Researcher: The starting design is a nanobody against Anaplasma thioredoxin.

Target: MAHVTEIGDSDFADKVERKSGIVVVDFWAPWCGPCVAFAPQLDKIAERYSGKIDVYKLNVQDHQETPIKFGVSAVPTLIVFKNGVESARIVGVNLQQLLSAIDGAIGSQN

Starting design: DVQLQESGGGLVQAGGSLRLSCAASGSLLGFYAVGWWRQAPGKEREFVARIIRGTTTDLADSVKGRFTISIDSAENTLALQMNRLKPEDTAVYYCFARLFLQYWGQGTQVTVSS

Modelled complex:
């Protein structure tokens, strides 16, 4: 079973911004009930798309530089990066929209 | 990005009650803090009440025991129940929400007559 790796301000550039391919980042907080409730679904997404995308989560309580840089206004926010550039953004829990954004990013990679 | 809209203001006699509501474009539980401030004519905006991390309430001393703040997560609305209103509660009441940046509504007028 895939387990989504936590990242932070210090490794975001290497894991996301300088990474070729598709990376999904879940900006979350431990006090955010919807964030915590969504975590099992994100694990399943990471498993389903294993080998096609990377999935990370970033705790905004502990790492504030990155969410401020990307204008994260509320949690959860999931951002789909393609070759280090934001391709899509889902504010709040919306599984269908997230899956569509991932599939769209995969389809546009060539 | 974040949009907040207050409602429920109006004119009420001293000792009366009003319930203010704030609708948000994003989930209220996804903000570190949500709440209410107010501004009376000729005065600076002052803190009224907030909910921190979805559960912890904090009220200004001047409204403790009279006002109650709550989130209806099913309707995604923030409420301020105001009881035993006094003329000094007369103000424009603003909804706010904050994760990093602070967002404000347009305000709703509450007028308490003697």
């Amino acid at each position: 079973m895939a387990h989504v790796t936590e990242i932070g301000d210090s490794d975001f550039a290497d894991k996301v911004e300088r990474k070729s391919g598709i990376v999904v980042v879940d900006f979350w907080a431990p006090w955010c009930g919807p964030c915590v409730a969504f975590a099992p679904q994100l694990d399943k997404i990471a498993e389903r798309y294993s080998g096609k995308i990377d999935v990370y989560k970033l705790n905004v309580q502990d790492h504030q530089e990155t969410p401020i840089k990307f204008g994260v206004s509320a949690v959860p926010t999931l951002i789909v990066f393609k070759n280090g550039v934001e391709s899509a953004r889902i504010v709040g829990v919306n599984l269908q929209q997230l899956l569509s954004a991932i599939d769209g990013a995969i389809g546009s990679q060539n | 990005d974040v949009q907040l809209q207050e409602s429920g203001g109006g004119l009420v006699q001293a000792g009366g009650s009003l319930r203010l509501s704030c609708a948000a474009s994003g989930s209220l539980l996804g903000f570190y803090a949500v709440g209410w401030w107010r501004q009376a004519p000729g005065k600076e905006r002052e803190f009224v009440a907030r909910i921190i991390r979805g559960t912890t309430t904090d009220l200004a001393d001047s409204v403790k025991g009279r006002f109650t703040i709550s989130i209806d997560s099913a309707e995604n609305t923030l409420a301020l129940q105001m009881n035993r209103l006094k003329p000094e509660d007369t103000a424009v009441y603003y909804c706010f929400a904050r994760l990093f940046l602070q967002y404000w509504g347009q305000g709703t007028q509450v007028t308490v007559s003697s």

How does it sit?

Modeller: All structures and all verdicts on binding here are computed, not measured. Numbering is sequential along each chain, not an antibody scheme. The binder's CDR1 meets target Trp31, Pro34, Ala74 and Val75, and CDR2 also touches Trp31. CDR3 spans Trp31, Val60, the helix at 64–68 and the loop at 72–74. Binder Asp1 hydrogen-bonds to target Ser73.

Researcher: The first trial changes the binder's leucine 29 to isoleucine and phenylalanine 100 to lysine.

Modeller: Leu29 touches target Pro34, while Phe100 covers target Val60, Gln64, Pro67 and Ile68. The modelled interface deteriorates sharply, leaving no reliable pose. A charge probably suits that mostly nonpolar patch poorly.

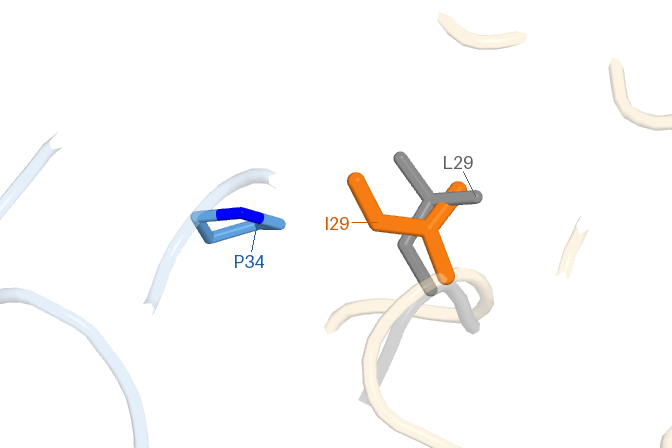
Leucine 29 to isoleucine, overlaid on the earlier pose by target Pro34, with the old side chain gray, the new orange and the target blue. The close-ups each come from a single predicted structure, whose polar contacts are dashed; the text goes by what most predictions agree on, which may be fewer bonds.

Researcher: Leucine 29 to valine, with arginine 53 to leucine?

Modeller: The originals contact target Pro34 and Trp31, respectively. Predicted affinity falls steeply, and the placement becomes uncertain. Valine may be too short to reach the proline.

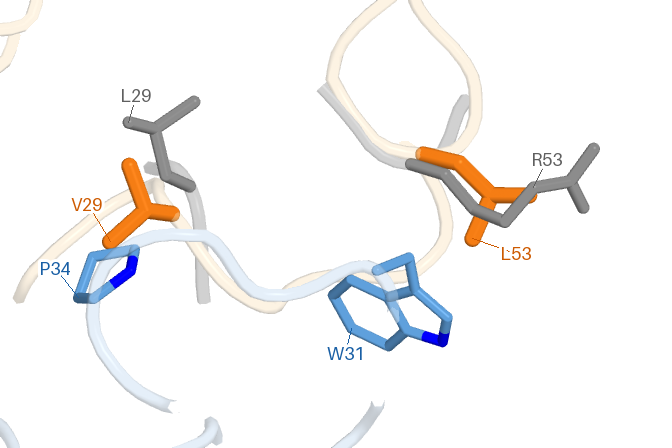
Leucine 29 to valine and arginine 53 to leucine, overlaid near target Trp31 and Pro34.

Researcher: Leucine 29 to valine, with glycine 30 to methionine?

Modeller: Leu29 rests on target Pro34, and Gly30 makes a backbone hydrogen bond with target Val75. The modelled interface deteriorates badly. Every pair altering Leu29 loses its pose, though none isolates that position.

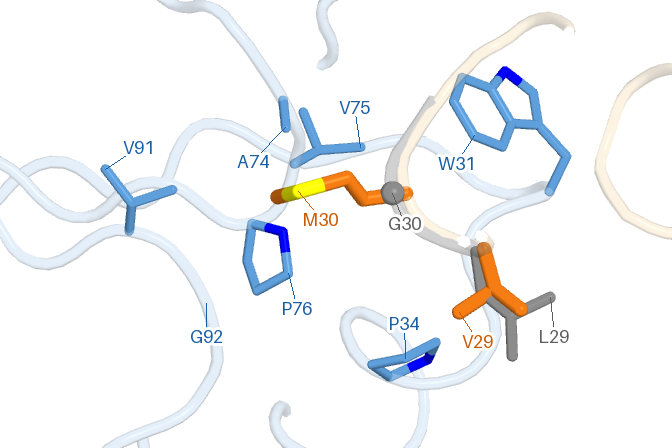
Leucine 29 to valine and glycine 30 to methionine, overlaid near target Pro34 and Val75.

Researcher: Glycine 30 to valine and tyrosine 32 to valine?

Modeller: Gly30 bonds to target Val75, and Tyr32 lies against target Trp31. Predicted affinity falls heavily, with no dependable pose. Branching beside the backbone could disturb the bond, and a ring is lost too.

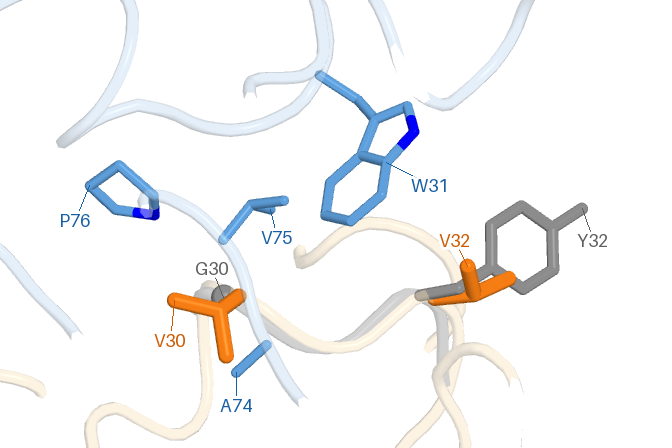
Glycine 30 and tyrosine 32 to valine, overlaid near target Trp31 and Val75.

Researcher: Arginine 53 to valine and phenylalanine 100 to tyrosine?

Modeller: Arg53 meets target Trp31, and Phe100 meets target Val60 and the helix. The modelled interface deteriorates severely and the pose is unresolved. Burying a hydroxyl there might be costly.

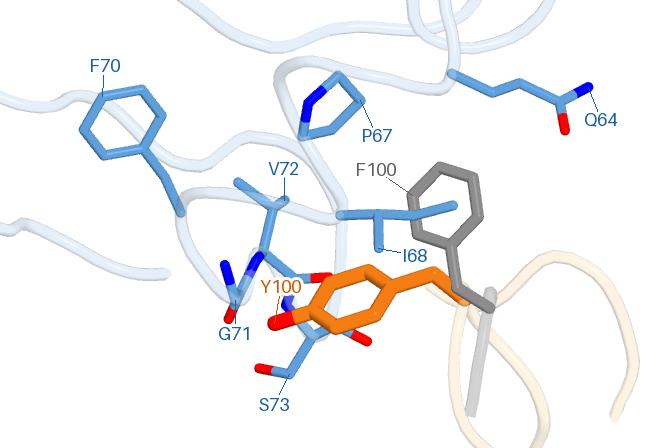
Phenylalanine 100 to tyrosine, overlaid near target Gln64, Pro67 and Ile68.

Researcher: Arginine 53 to valine, with tyrosine 103 to histidine?

Modeller: The old residues touch target Trp31 and Ser73. Predicted affinity falls a long way, without a trustworthy pose. Val53 is shared with the previous trial, making it a suspect.

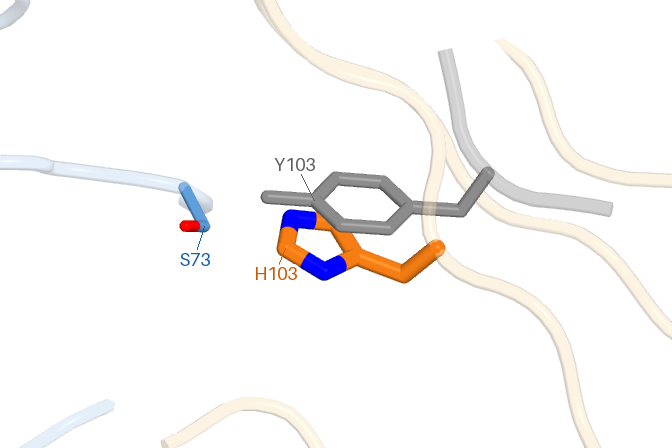
Tyrosine 103 to histidine beside target Ser73.

Researcher: Arginine 53 to glycine and leucine 99 to phenylalanine?

Modeller: Both originals touch target Trp31, and Leu99 also reaches target Val72, Ser73 and Ala74. The modelled interface deteriorates greatly, and no clear pose emerges. A rigid ring may not fit leucine's space.

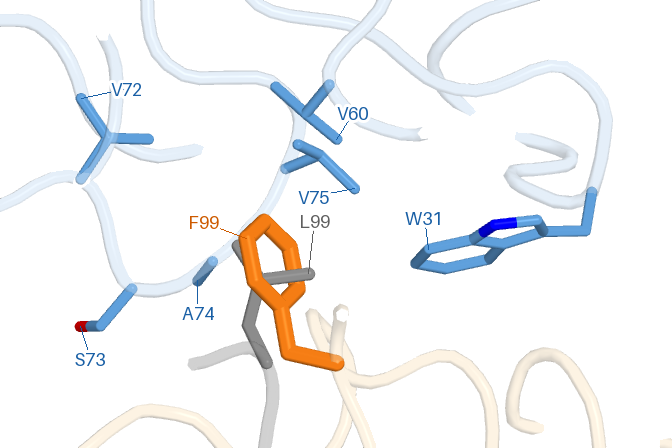
Leucine 99 to phenylalanine between target Trp31 and residues 72–75.

Researcher: Glycine 30 to tyrosine and phenylalanine 31 to tyrosine?

Modeller: Gly30 offers only its backbone bond to target Val75, and Phe31 touches target Ala74. Predicted affinity rises, and this becomes the incumbent. Tyr30 keeps that bond, lies against target Pro34, Ala74, Val75, Pro76 and Gly92, and hydrogen-bonds to the backbone of target Val93. Tyr31 still touches Ala74. The added contacts suggest Tyr30 contributes most, although the substitutions come together.

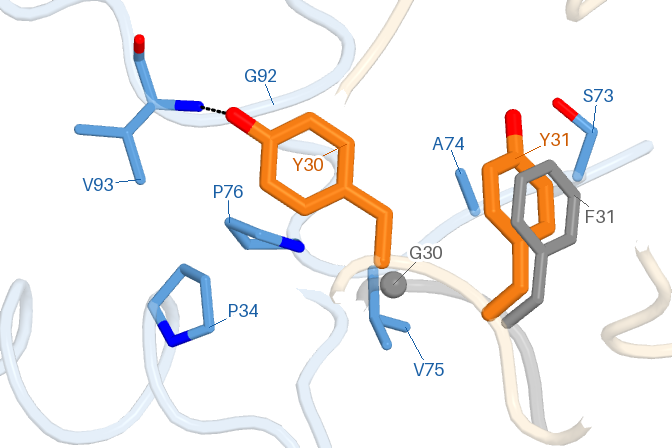
Glycine 30 and phenylalanine 31 to tyrosine near target Pro34, Ala74, Val75, Pro76 and Val93.

Researcher: From there, tyrosine 30 to asparagine and leucine 99 to valine?

Modeller: Tyr30 spans target Pro34 to Val93, and Leu99 bridges target Trp31 and residues 72–74. The modelled interface deteriorates drastically, with no settled pose. Both replacements are smaller and probably leave gaps.

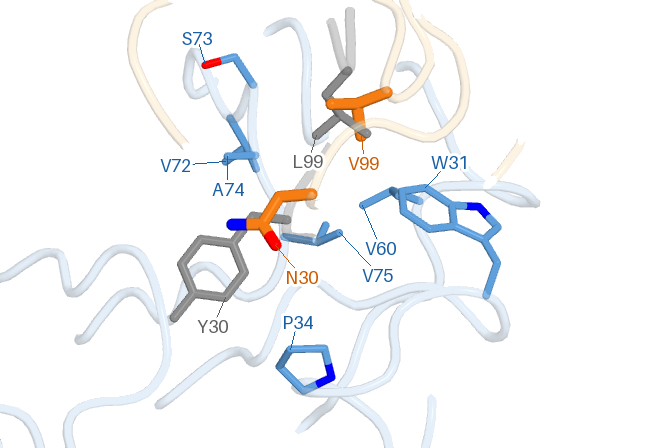
Tyrosine 30 to asparagine and leucine 99 to valine near target Trp31, Pro34 and Ala74.

Researcher: Tyrosine 30 to leucine and phenylalanine 100 to tryptophan?

Modeller: Tyr30 bonds to target Val75 and Val93, while Phe100 sits against the target helix. Predicted affinity falls sharply and the pose is doubtful. Leucine has no hydroxyl to offer, and tryptophan may be too bulky.

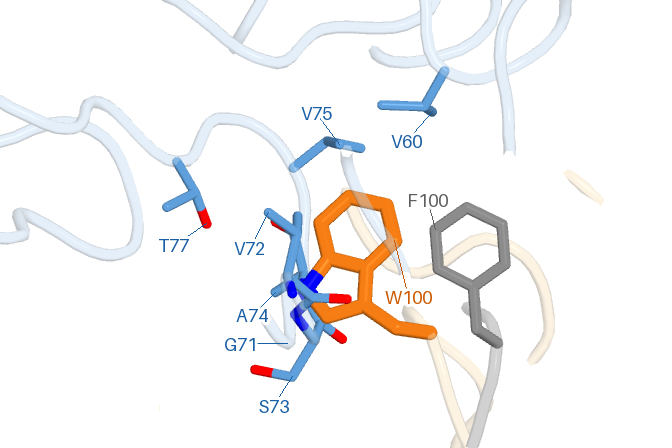
Phenylalanine 100 to tryptophan, overlaid near target Val60, Val72 and Ser73.

Researcher: Tyrosine 30 to glycine and leucine 99 to phenylalanine?

Modeller: The originals cover the target loop from Val72 to Pro76 between them. The modelled interface deteriorates markedly, losing its pose. The starting design docks with Gly30, so suspicion falls on Phe99.

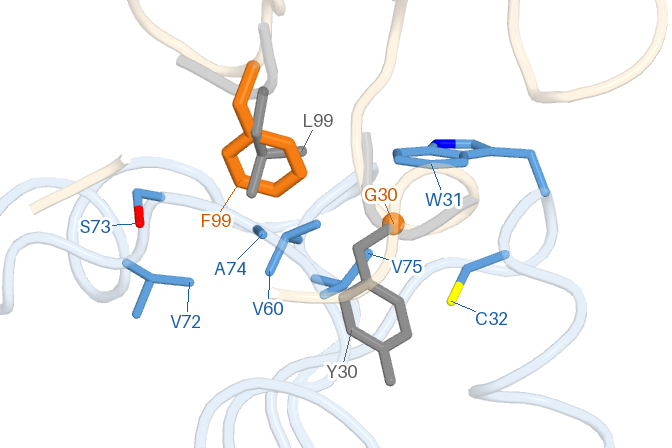
Tyrosine 30 to glycine and leucine 99 to phenylalanine near target Trp31 and residues 72–75.

Researcher: Tyrosine 30 to leucine and tyrosine 32 to phenylalanine?

Modeller: These rings touch target Pro34 and Trp31, among others. Predicted affinity falls far, with no credible placement. Both hydroxyls go, but losing Tyr30's broad packing and bond to Val93 seems the likelier cause.

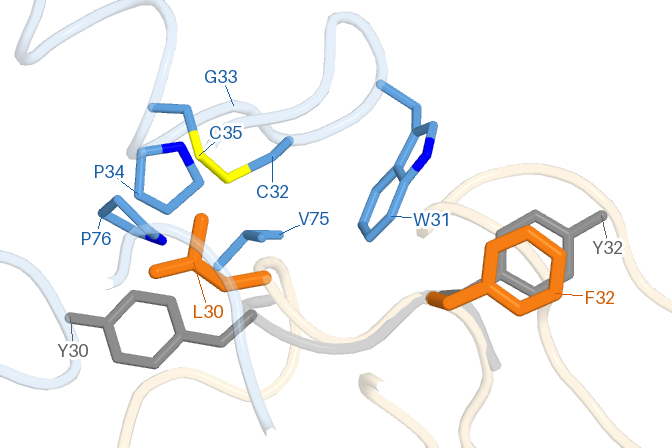
Tyrosine 30 to leucine and tyrosine 32 to phenylalanine, overlaid near target Trp31 and Pro34.

Researcher: Tyrosine 30 to glycine and tyrosine 31 to leucine?

Modeller: Both tyrosines contact target Ala74, with Tyr30 extending to Val93. The modelled interface deteriorates severely, and the pose is lost. This variant differs from the starting design only by leucine replacing Phe31, which suggests that position needs a ring.

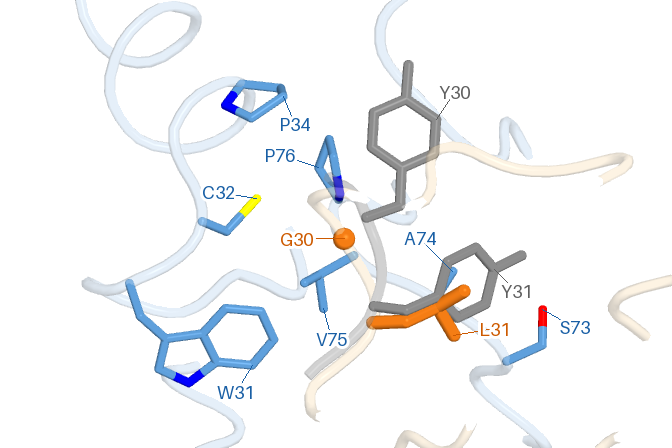
Tyrosine 30 to glycine and tyrosine 31 to leucine near target Pro34, Ala74 and Val75.

Researcher: Tyrosine 30 to proline and phenylalanine 100 to lysine?

Modeller: Tyr30 pairs with target Val75's backbone, and Phe100 covers target Val60 and the helix. Predicted affinity falls steeply, leaving the placement uncertain. Proline lacks a backbone NH to donate, and lysine again brings charge to a nonpolar patch.

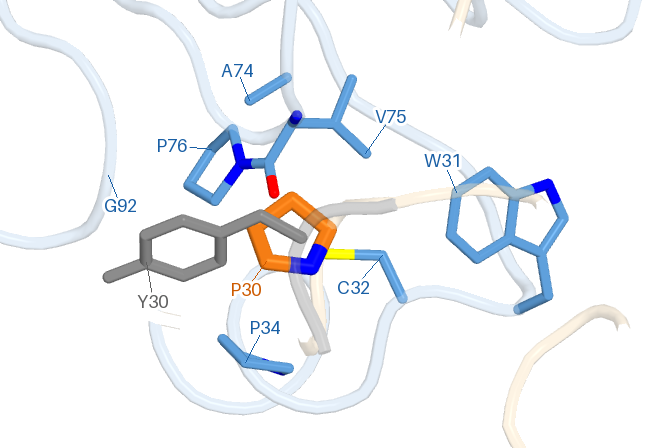
Tyrosine 30 to proline, overlaid near target Pro34, Val75 and Pro76.

Researcher: Aspartate 58 to threonine and tyrosine 103 to phenylalanine?

Modeller: Asp58 has no persistent target contact, and Tyr103 touches target Ser73. The modelled interface improves, and both substitutions join the incumbent. Phe103 still touches Ser73, so the hydroxyl seems dispensable, and Thr58 makes no lasting contact. The contacts don't explain the gain.

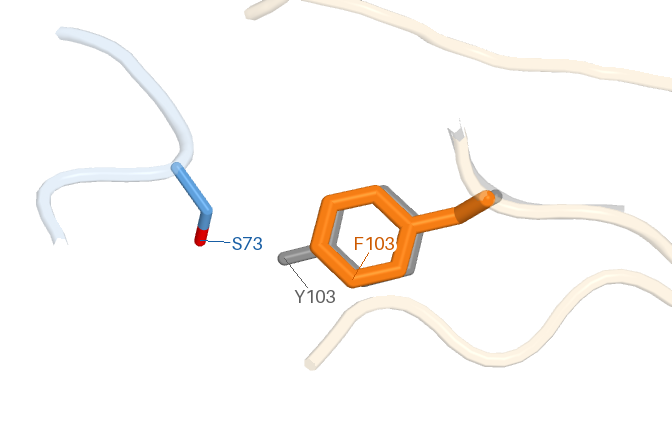
Tyrosine 103 to phenylalanine beside target Ser73.

Researcher: Arginine 53 to isoleucine and leucine 99 to tyrosine?

Modeller: The old residues share target Trp31, with Leu99 also on target residues 72–74. Predicted affinity falls heavily, with no firm pose. A ring at 99 may again crowd the site, though branched Ile53 could contribute.

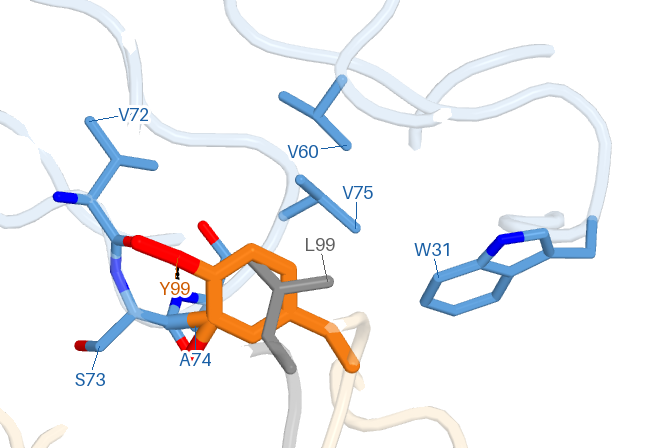
Leucine 99 to tyrosine between target Trp31 and residues 72–75.

Researcher: Tyrosine 32 to histidine and arginine 53 to alanine?

Modeller: Both originals lie against target Trp31. Predicted affinity rises, and the incumbent takes both substitutions. His32 and Ala53 keep that contact, so arginine's charge appears unnecessary. Smaller side chains may settle around the tryptophan more easily, but neither can be credited alone.

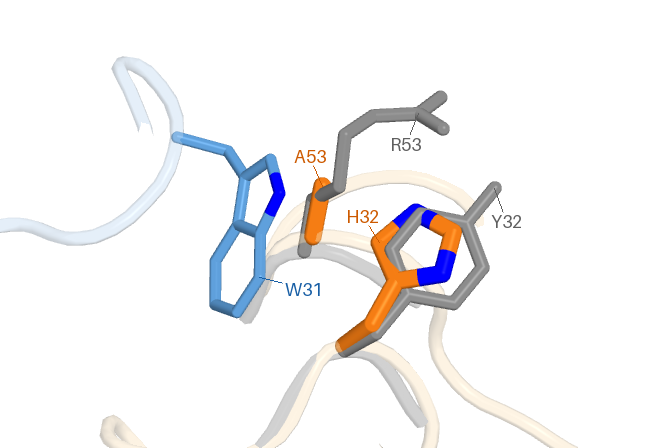
Tyrosine 32 to histidine and arginine 53 to alanine beside target Trp31.

Researcher: Tyrosine 30 to methionine and leucine 99 to histidine?

Modeller: Tyr30 reaches from target Pro34 to Val93, and Leu99 from target Trp31 to Ala74. The modelled interface deteriorates greatly, with no convincing pose. Methionine cannot replace the hydroxyl, and histidine is probably too polar or rigid for leucine's place.

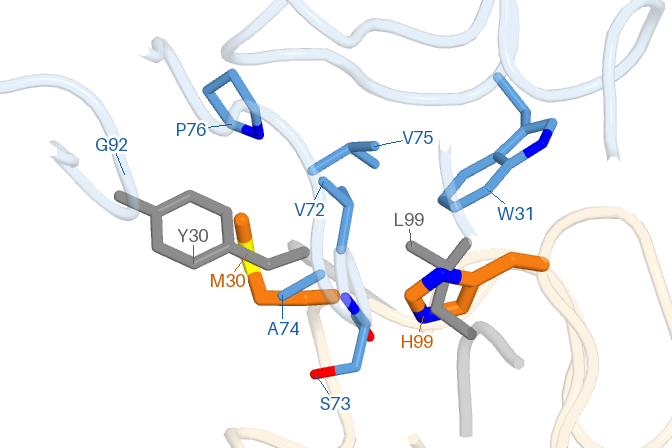
Tyrosine 30 to methionine and leucine 99 to histidine near target Trp31, Ala74 and Pro76.

Researcher: Alanine 53 to leucine and phenylalanine 100 to serine?

Modeller: Ala53 touches target Trp31, and Phe100 covers target Val60, Gln64, Pro67 and Ile68. Predicted affinity falls sharply, and the pose is unreliable. Serine would probably leave that patch bare.

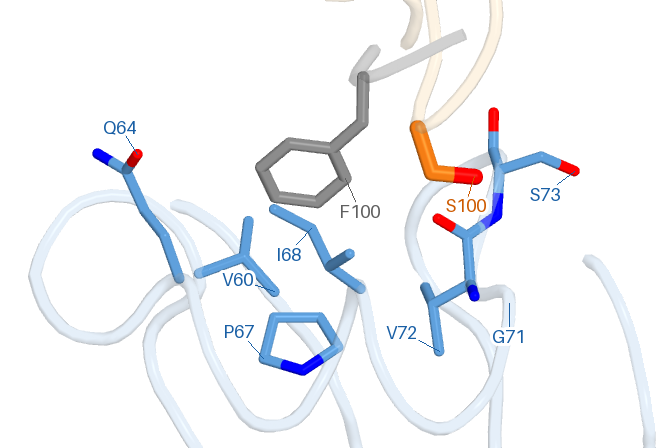
Phenylalanine 100 to serine, overlaid near target Val60, Gln64, Pro67 and Ile68.

Researcher: Which design is best overall?

Modeller: The incumbent carrying Tyr30, Tyr31, His32, Ala53, Thr58 and Phe103. Its predicted affinity is far above the starting design's, and its interface is modelled with confidence.

Final design: DVQLQESGGGLVQAGGSLRLSCAASGSLLYYHAVGWWRQAPGKEREFVARIIAGTTTTLADSVKGRFTISIDSAENTLALQMNRLKPEDTAVYYCFARLFLQFWGQGTQVTVSS

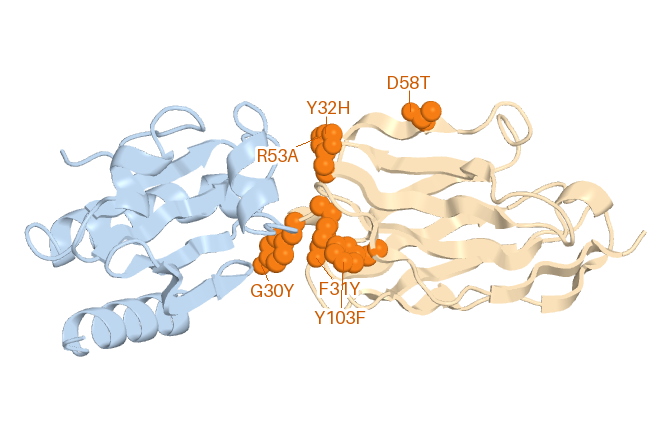
The final complex, with the target pale blue, the binder pale orange and side chains that differ from the start as orange spheres.

Researcher: What does this target want from a binder?

Modeller: The predictions favor three broad contacts. Binder Tyr30 lies between target Pro34 and Pro76 and bonds to the backbones of Val75 and Val93. Binder Leu99 fits between target Trp31 and residues 72–74, and binder Phe100 covers target Val60 and the helix.

Around those, they favor leucine at 29 against target Pro34, an aromatic ring at 31 against Ala74, histidine at 32 with alanine at 53 against Trp31, and phenylalanine at 103 against Ser73.

They disfavor replacing Tyr30, rings or a shorter chain at 99, charge, polarity or extra bulk at 100, and branched side chains or glycine at 53. Because the substitutions come in pairs, most of these single-position preferences remain inferences.